# Editing a helical minibinder against a YbaK domain protein

The starting design was a 74-residue minibinder that laid two helices and their connecting loop against a bacterial YbaK/aminoacyl-tRNA synthetase-associated domain-containing protein. All structures and binding effects here were computed rather than measured, so experiments might show otherwise.

Target sequence: MILERIRELLTTHELPFCELHHPPTRTSRDSARERGEPLEIGGKALLIKVDDRFALFVLSAARRLDSKALRRSVGARKSRFATPEELAALTGGLVPGSVPPFGEPILPFPLIADASVLANARIAFNAGSLTDSIVLATADWAKVARPRVLEFTTTP

Starting binder sequence: MKKSKEFRKTAERFHKLIESAAEKGPSKALSLLILLYQLFRKMAKKGELNDKKYKKFERALKKLQKKLEKAKKQ

Modelled complex:
């Protein structure tokens, strides 16, 4: 479902991409290993509640979320991760680690990307499952995902 | 490497233009902005940004901004 919608979006815009099928991956390091790609190009999409609203935040898998910087960048007083239950309810059944870096119309949230994502030439992500990855040029991803760009991460 | 103020100012200008260009849909200007941003970040990491380089990036950004203001998107 989600994977098919992403394929359609990329194909309609004639954007080249690689699709990989692999055993389930639950960590960014496992995903990088199974894809045969550097950890850095992994795009980790996190559903985060900022004050009273949810938004989708994407960062390089090689970086760490900086909660204070995140709140400052969006002008929020409070932030927390969505629970697995909230994620499933709001996305029609996605589990942690399966969330693709796409907001509307794929997922019903604003999409915010950390500058680290745009600094990489390619982005790799789980496309609505723990067993399916997509890799494509970051510039092509941005054409269809249309993120807001902020700085909300730090180095480990 | 330049002070974080000048880097931050130019990075923010990149981010705003990329967001604006992306909102208008796929375009060659968006692709070029992202490639230019990648170069900018690479040079910053290597400590290769100086006043002359910042001016070059600012000039390129001004040109791309004008194209985005005039152009149809796609």
């Amino acid at each position: 479902m989600i994977l098919e919608r992403i394929r359609e979006l990329l194909t309609t815009h004639e954007l080249p991409f690689c699709e990989l099928h692999h055993p389930p991956t639950r960590t960014s390091r496992d995903s990088a290993r199974e894809r045969g790609e550097p950890l850095e190009i992994g795009g980790k999409a996190l559903l985060i509640k900022v004050d009273d609203r949810f938004a989708l935040f994407v960062l390089s898998a090689a970086r760490r979320l900086d909660s204070k910087a995140l709140r400052r960048s969006v002008g929020a007083r409070k932030s927390r991760f969505a629970t697995p239950e909230e994620l499933a309810a709001l996305t029609g059944g996605l589990v942690p680690g399966s969330v693709p870096p796409f907001g509307e119309p794929i997922l019903p949230f604003p999409l915010i990307a950390d500058a680290s994502v745009l600094a990489n030439a390619r982005i790799a992500f789980n496309a609505g499952s723990l067993t399916d990855s997509i890799v494509l040029a970051t510039a092509d991803w941005a054409k269809v995902a249309r993120p807001r760009v902020l700085e909300f991460t730090t180095t480990p | 490497m330049k002070k974080s103020k000048e880097f931050r100012k130019t990075a923010e200008r990149f981010h705003k233009l990329i967001e604006s260009a992306a909102e208008k849909g796929p375009s060659k200007a968006l692709s070029l902005l992202i490639l230019l941003y990648q170069l900018f970040r690479k040079m910053a990491k290597k400590g290769e940004l100086n006043d002359k380089k910042y001016k070059k990036f600012e000039r390129a950004l001004k040109k791309l901004q004008k194209k985005l203001e005039k152009a149809k998107k796609q």

On the binder's first helix, His15 and Glu19 met a target strand around Arg148 and Val149, while Ile18 and Ala22 touched target Leu118 and Arg146, respectively. The second helix ran from target Lys143 and Ala139 toward Leu118, Ala119 and Asn120.

## Ala11Phe

Binder Ala11, on the first helix, only grazed target Glu151. With phenylalanine there, the variant ranked far lower than the starting design. No reliable pose emerged, perhaps because the large ring lacked room at the rim of the interface.

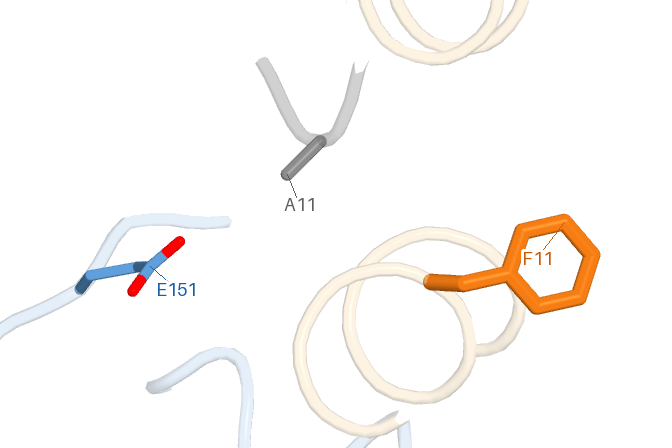
Ala11Phe overlaid on the earlier pose near target Glu151, with the old side chain gray, the new one orange and target residues blue. Only one of the repeated predictions is pictured each time, with dashes for its possible hydrogen bonds; the description keeps to bonds found in a majority of the models.

## Glu19Leu

Leucine replaced binder Glu19, which rested against target Arg148. Predicted affinity fell, and the binder could not be placed with confidence. A purely hydrophobic side chain may have been a poor partner for the arginine and the neighboring strand backbone.

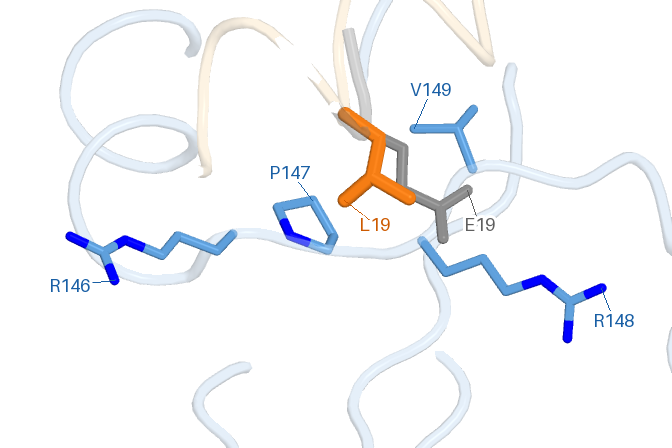
Glu19Leu beside target Arg146, Pro147, Arg148 and Val149.

## Glu19Asn

The same glutamate, beside target Arg148, next became the shorter, neutral asparagine. This variant scored above the starting design and became the incumbent, the basis for further edits.

Asn19 kept the Arg148 contact, touched target Val149 and hydrogen-bonded to its backbone. An amide pairs well with exposed backbone groups, which plausibly explains the gain. Elsewhere, the backbone of binder Ala22 gained a hydrogen bond to target Arg146, while binder Ser31 lost its bond to Lys143.

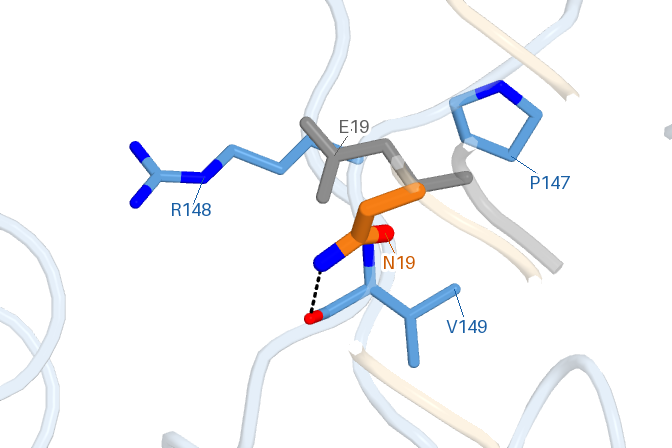
Glu19Asn with target Pro147, Arg148 and Val149.

## Gln38Lys

On the binder's second helix, Gln38 hydrogen-bonded to the backbone of target Leu118 and Asn120 and leaned on Ala119. Lysine in its place was predicted to be very harmful, leaving no dependable pose. Lysine can donate hydrogen bonds but cannot accept them, and probably could not reproduce the amide's fit.

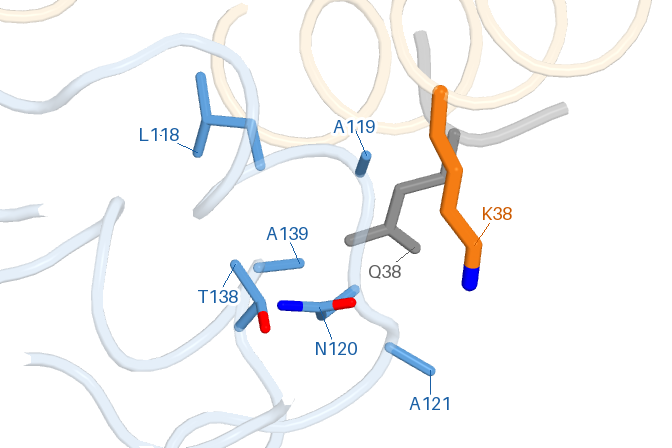
Gln38Lys among target Leu118, Ala119 and Asn120.

## Ser31Asp

Binder Ser31, on the second helix and now only brushing target Ala139 and Lys143, was changed to aspartate. The variant ranked lower than the incumbent. Asp31 formed a salt bridge with Lys143, while binder Pro26 lost contact with target His13 and Arg146, and binder Leu30 with Lys143. The bridge may not have repaid the cost of stripping water from the charges.

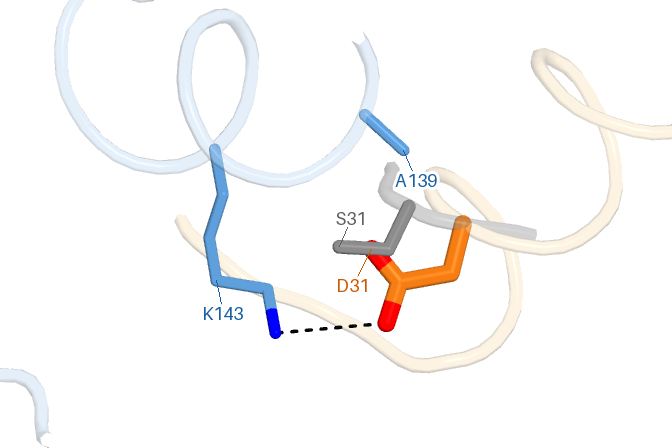
Ser31Asp near target Ala139 and Lys143.

## Asn19Ile

Isoleucine replaced binder Asn19, which touched target Arg148 and bonded to the Val149 backbone. Predicted affinity fell sharply, and the pose became uncertain. Like leucine, isoleucine offers no side-chain hydrogen bond, supporting the inference that this site preferred a polar group.

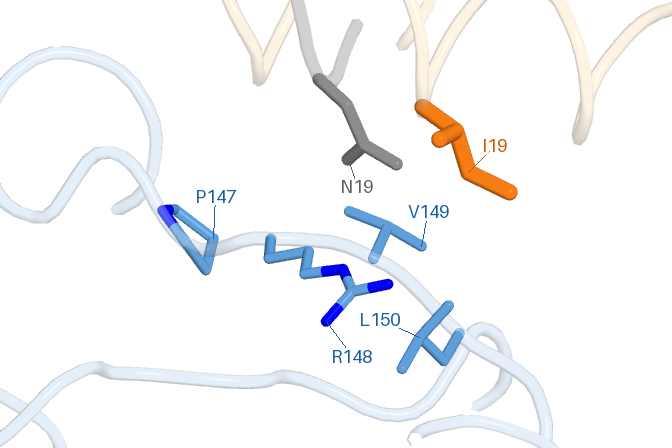
Asn19Ile alongside target Pro147 through Leu150.

## Ser31Thr

Threonine added a methyl group to binder Ser31, at the fringe of target Ala139 and Lys143. Predicted affinity rose, and the edit joined Glu19Asn in the incumbent.

The contacts did not explain the gain: Thr31 still hardly met the target. Binder Pro26 and Leu30 lost the same contacts as with aspartate, so those losses alone could not account for that earlier decline.

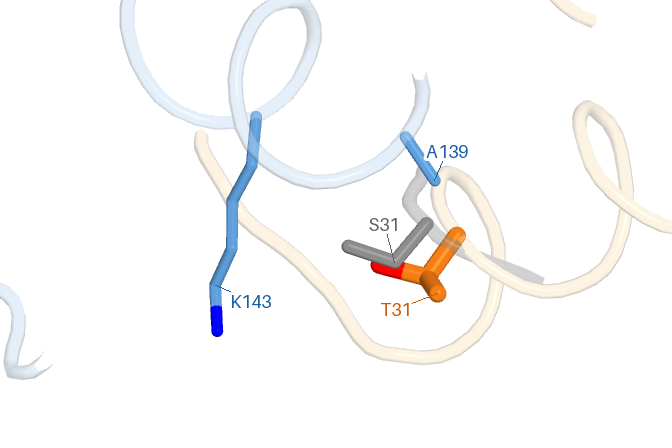
Ser31Thr near target Ala139 and Lys143.

## Ala11His

Binder Ala11, by now without a consistent target contact, became histidine. The variant scored far below the incumbent, although His11 reached target Glu151 and binder Leu35 reached Ala139. These added contacts left the drop unexplained, but the parallel with phenylalanine suggested that bulky rings suited this position poorly.

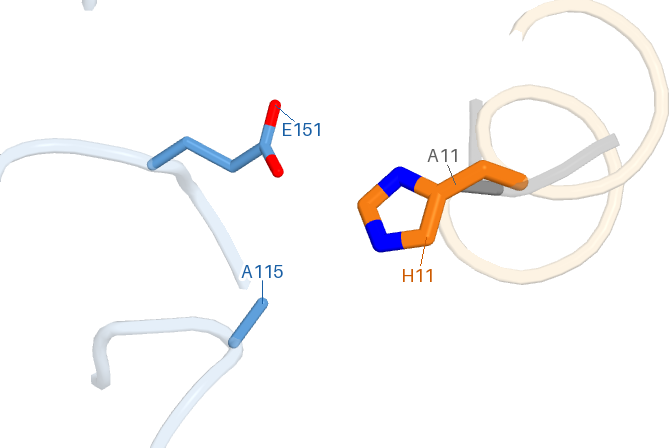
Ala11His with target Ala115 and Glu151.

## Ala22Leu

Binder Ala22, late in the first helix, lay against target Arg146 and hydrogen-bonded to it through its own backbone. Enlarging it to leucine was predicted to be helpful, and the edit was carried forward.

Leu22 kept both interactions and reached target Pro147, whose nonpolar ring likely suited the longer hydrocarbon. The surroundings also shifted: the backbone of binder Ala21 bonded to Arg146, binder Ser27 replaced Pro26 against target Lys143, and binder Asn19 left Arg148.

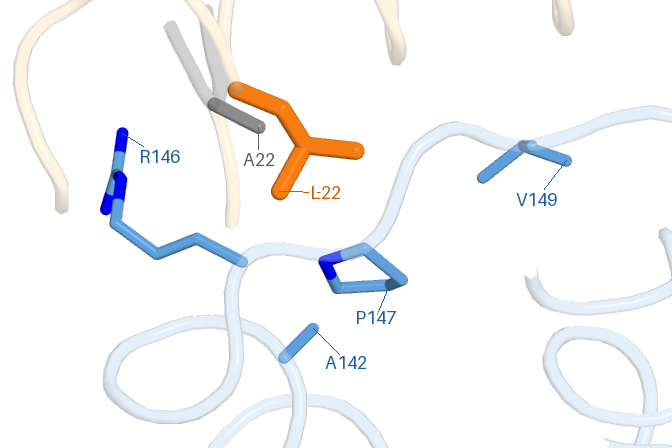
Ala22Leu among target Ala142, Arg146, Pro147 and Val149.

## Ala11Phe with Leu22 present

Phenylalanine again replaced binder Ala11, which still had no regular partner on the target. Predicted affinity fell steeply from that of the new incumbent, with no trustworthy pose. The intervening edits had apparently not made a ring acceptable here.

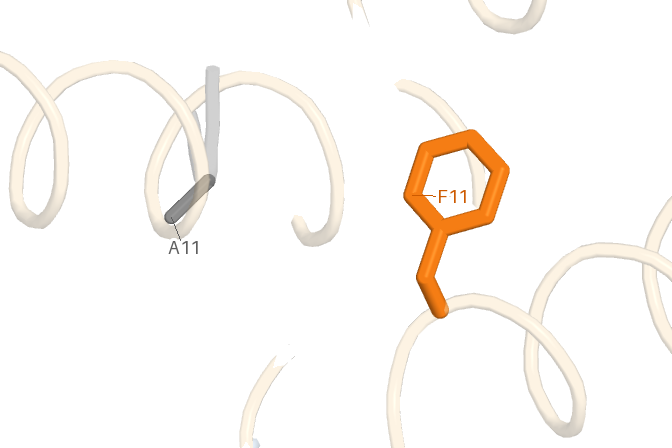
Ala11Phe overlaid on the earlier pose, with no target residue near enough to draw.

## Gly25Arg

Gly25, in the binder's loop, skimmed target Arg146. Its replacement by arginine ranked far lower and gave no clear binding arrangement. The turn may have needed glycine's backbone freedom, or the new positive charge may have repelled Arg146.

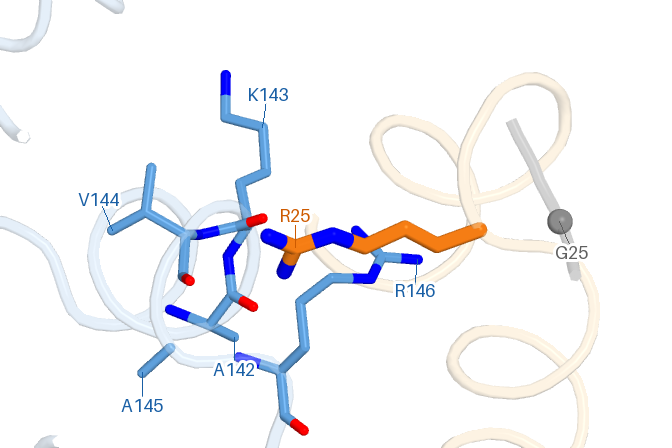
Gly25Arg overlaid on the earlier pose, beside target Ala142 through Arg146.

## Arg41Ala

Binder Arg41, on the second helix against target Ala119, was trimmed to alanine. The edit was predicted to be harmless but brought no clear gain, so the incumbent stayed. Ala41 still touched Ala119 while some contacts elsewhere rearranged, suggesting that the long, charged side chain was dispensable.

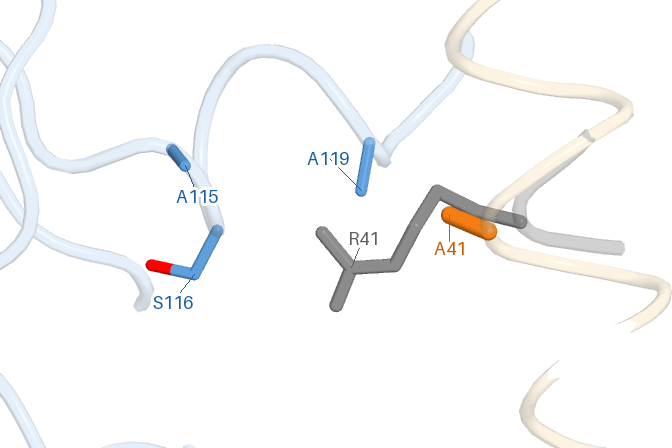
Arg41Ala with target Ala115, Ser116 and Ala119.

## Gln38Leu

Leucine replaced binder Gln38, removing the amide that bonded to the backbone of target Leu118 and Asn120. This variant scored below the incumbent. Leu38 nestled against target Ala119, Asn120 and Ala121, but packing apparently could not replace the hydrogen bonds. As with lysine, the result pointed to the amide's value.

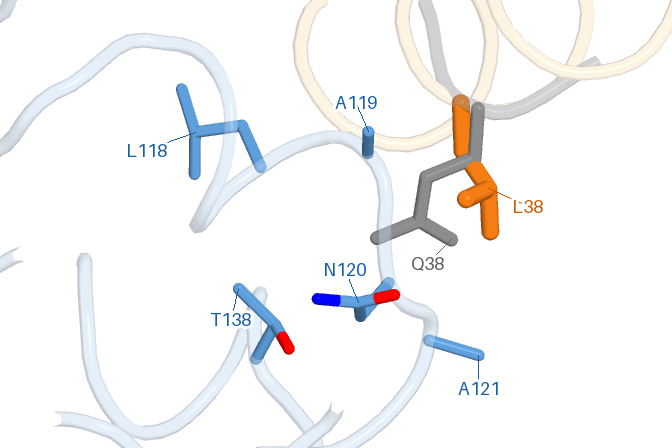
Gln38Leu among target Leu118 through Ala121 and Thr138.

## Tyr37Gln

Binder Tyr37, on the second helix, covered target Leu118 and Ala119. When it became glutamine, predicted affinity fell greatly and no convincing pose remained. A flexible polar side chain was probably a poor cover for this nonpolar patch.

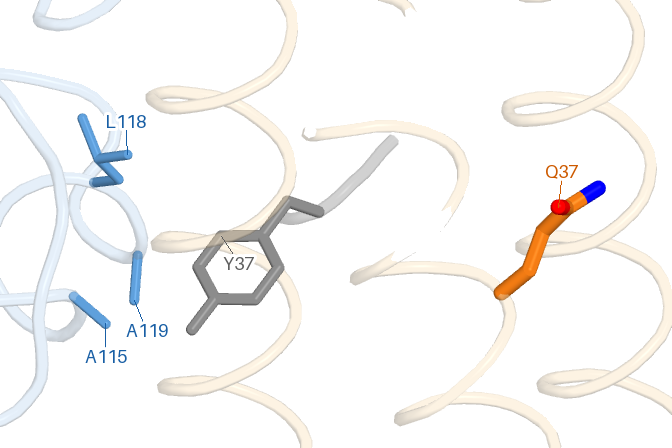
Tyr37Gln overlaid on the earlier pose, near target Ala115, Leu118 and Ala119.

## Tyr37Val

The same tyrosine over target Leu118 and Ala119 was exchanged for the small, nonpolar valine. The variant ranked far lower, with its placement unresolved. Hydrophobicity alone seemed insufficient: valine, like glutamine, lacks the ring's broad surface, and it also favors helices less.

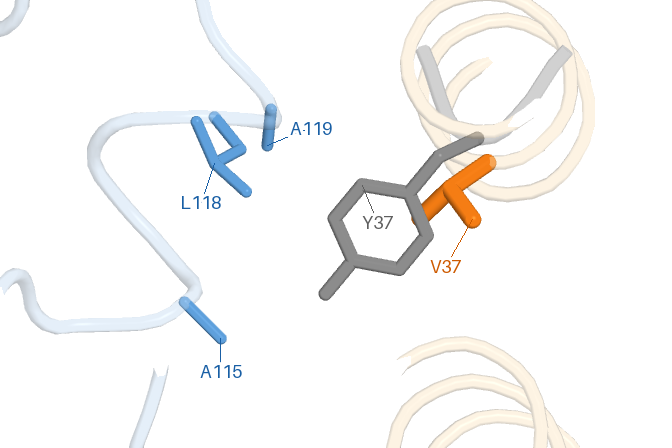
Tyr37Val overlaid on the earlier pose, near target Ala115, Leu118 and Ala119.

## Lys45Glu

Glutamate reversed the charge of binder Lys45, a second-helix residue in marginal contact with target Glu40. Predicted affinity was essentially unchanged, and the edit was not kept. Glu45 had no lasting target contact, so the site was probably peripheral. Binder Arg41 came near the like-charged target Arg63 without evident net cost.

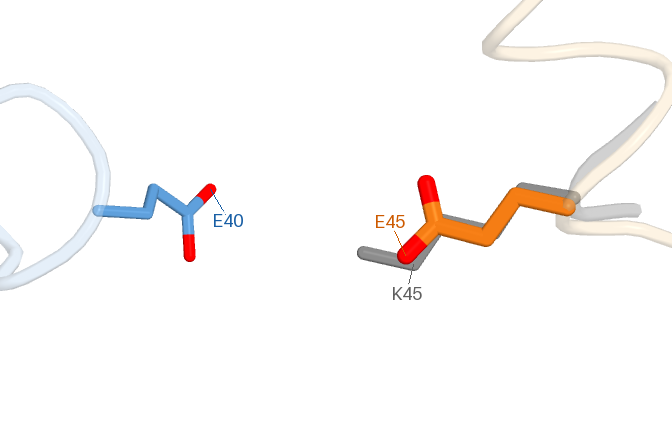
Lys45Glu and target Glu40.

## Thr31Trp

Binder Thr31, scarcely touching target Ala139 and Lys143, became tryptophan. The variant scored below the incumbent. Trp31 lay against target Ala139 and Asp140, but binder Ala21 lost its bond to target Arg146 and Leu22 its packing there, although binder Glu23 gained a backbone bond to it. The bulky ring may have shifted how the helices sat.

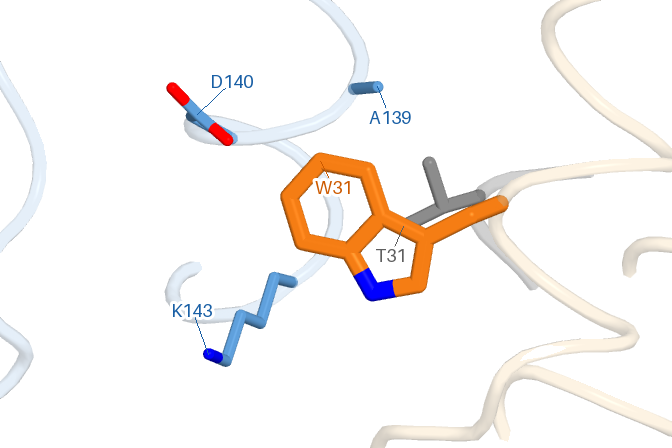
Thr31Trp with target Ala139, Asp140 and Lys143.

## Glu19Asn, Ala22Leu and Ser31Thr together

The best design carried these three edits. It ranked far higher than the start, and its interface was predicted with confidence.

Final binder sequence: MKKSKEFRKTAERFHKLINSALEKGPSKALTLLILLYQLFRKMAKKGELNDKKYKKFERALKKLQKKLEKAKKQ

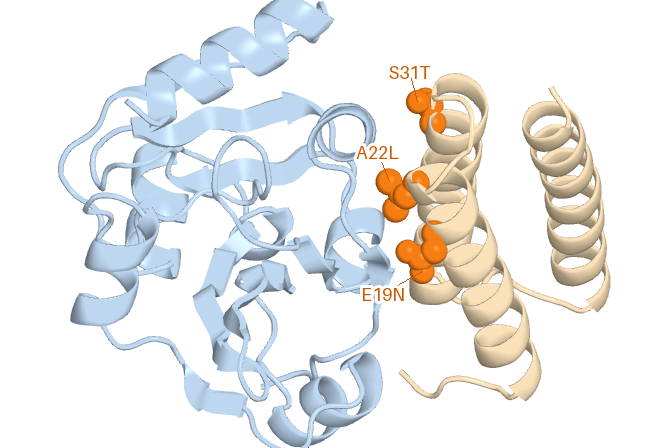
The final complex, with the target pale blue, the binder pale orange and the side chains of Asn19, Leu22 and Thr31 as orange spheres.

The predictions favored a binder that offered amides to the target's backbone: Asn19 to Val149, and Gln38 to Leu118 and Asn120. They also favored nonpolar cover, with binder Leu22 reaching target Pro147 and the Tyr37 ring spanning Leu118 and Ala119. Binder His15, Ile18, Leu30 and Ile34 supplied further packing but were never edited. At binder position 31, small, neutral threonine did best, while positions 41 and 45 each tolerated the edit tried.

The changes to avoid in the binder, by these predictions, were rings at 11, aliphatic side chains at 19, arginine for the loop glycine at 25, aspartate or tryptophan at 31, and loss of the ring at 37 or the amide at 38.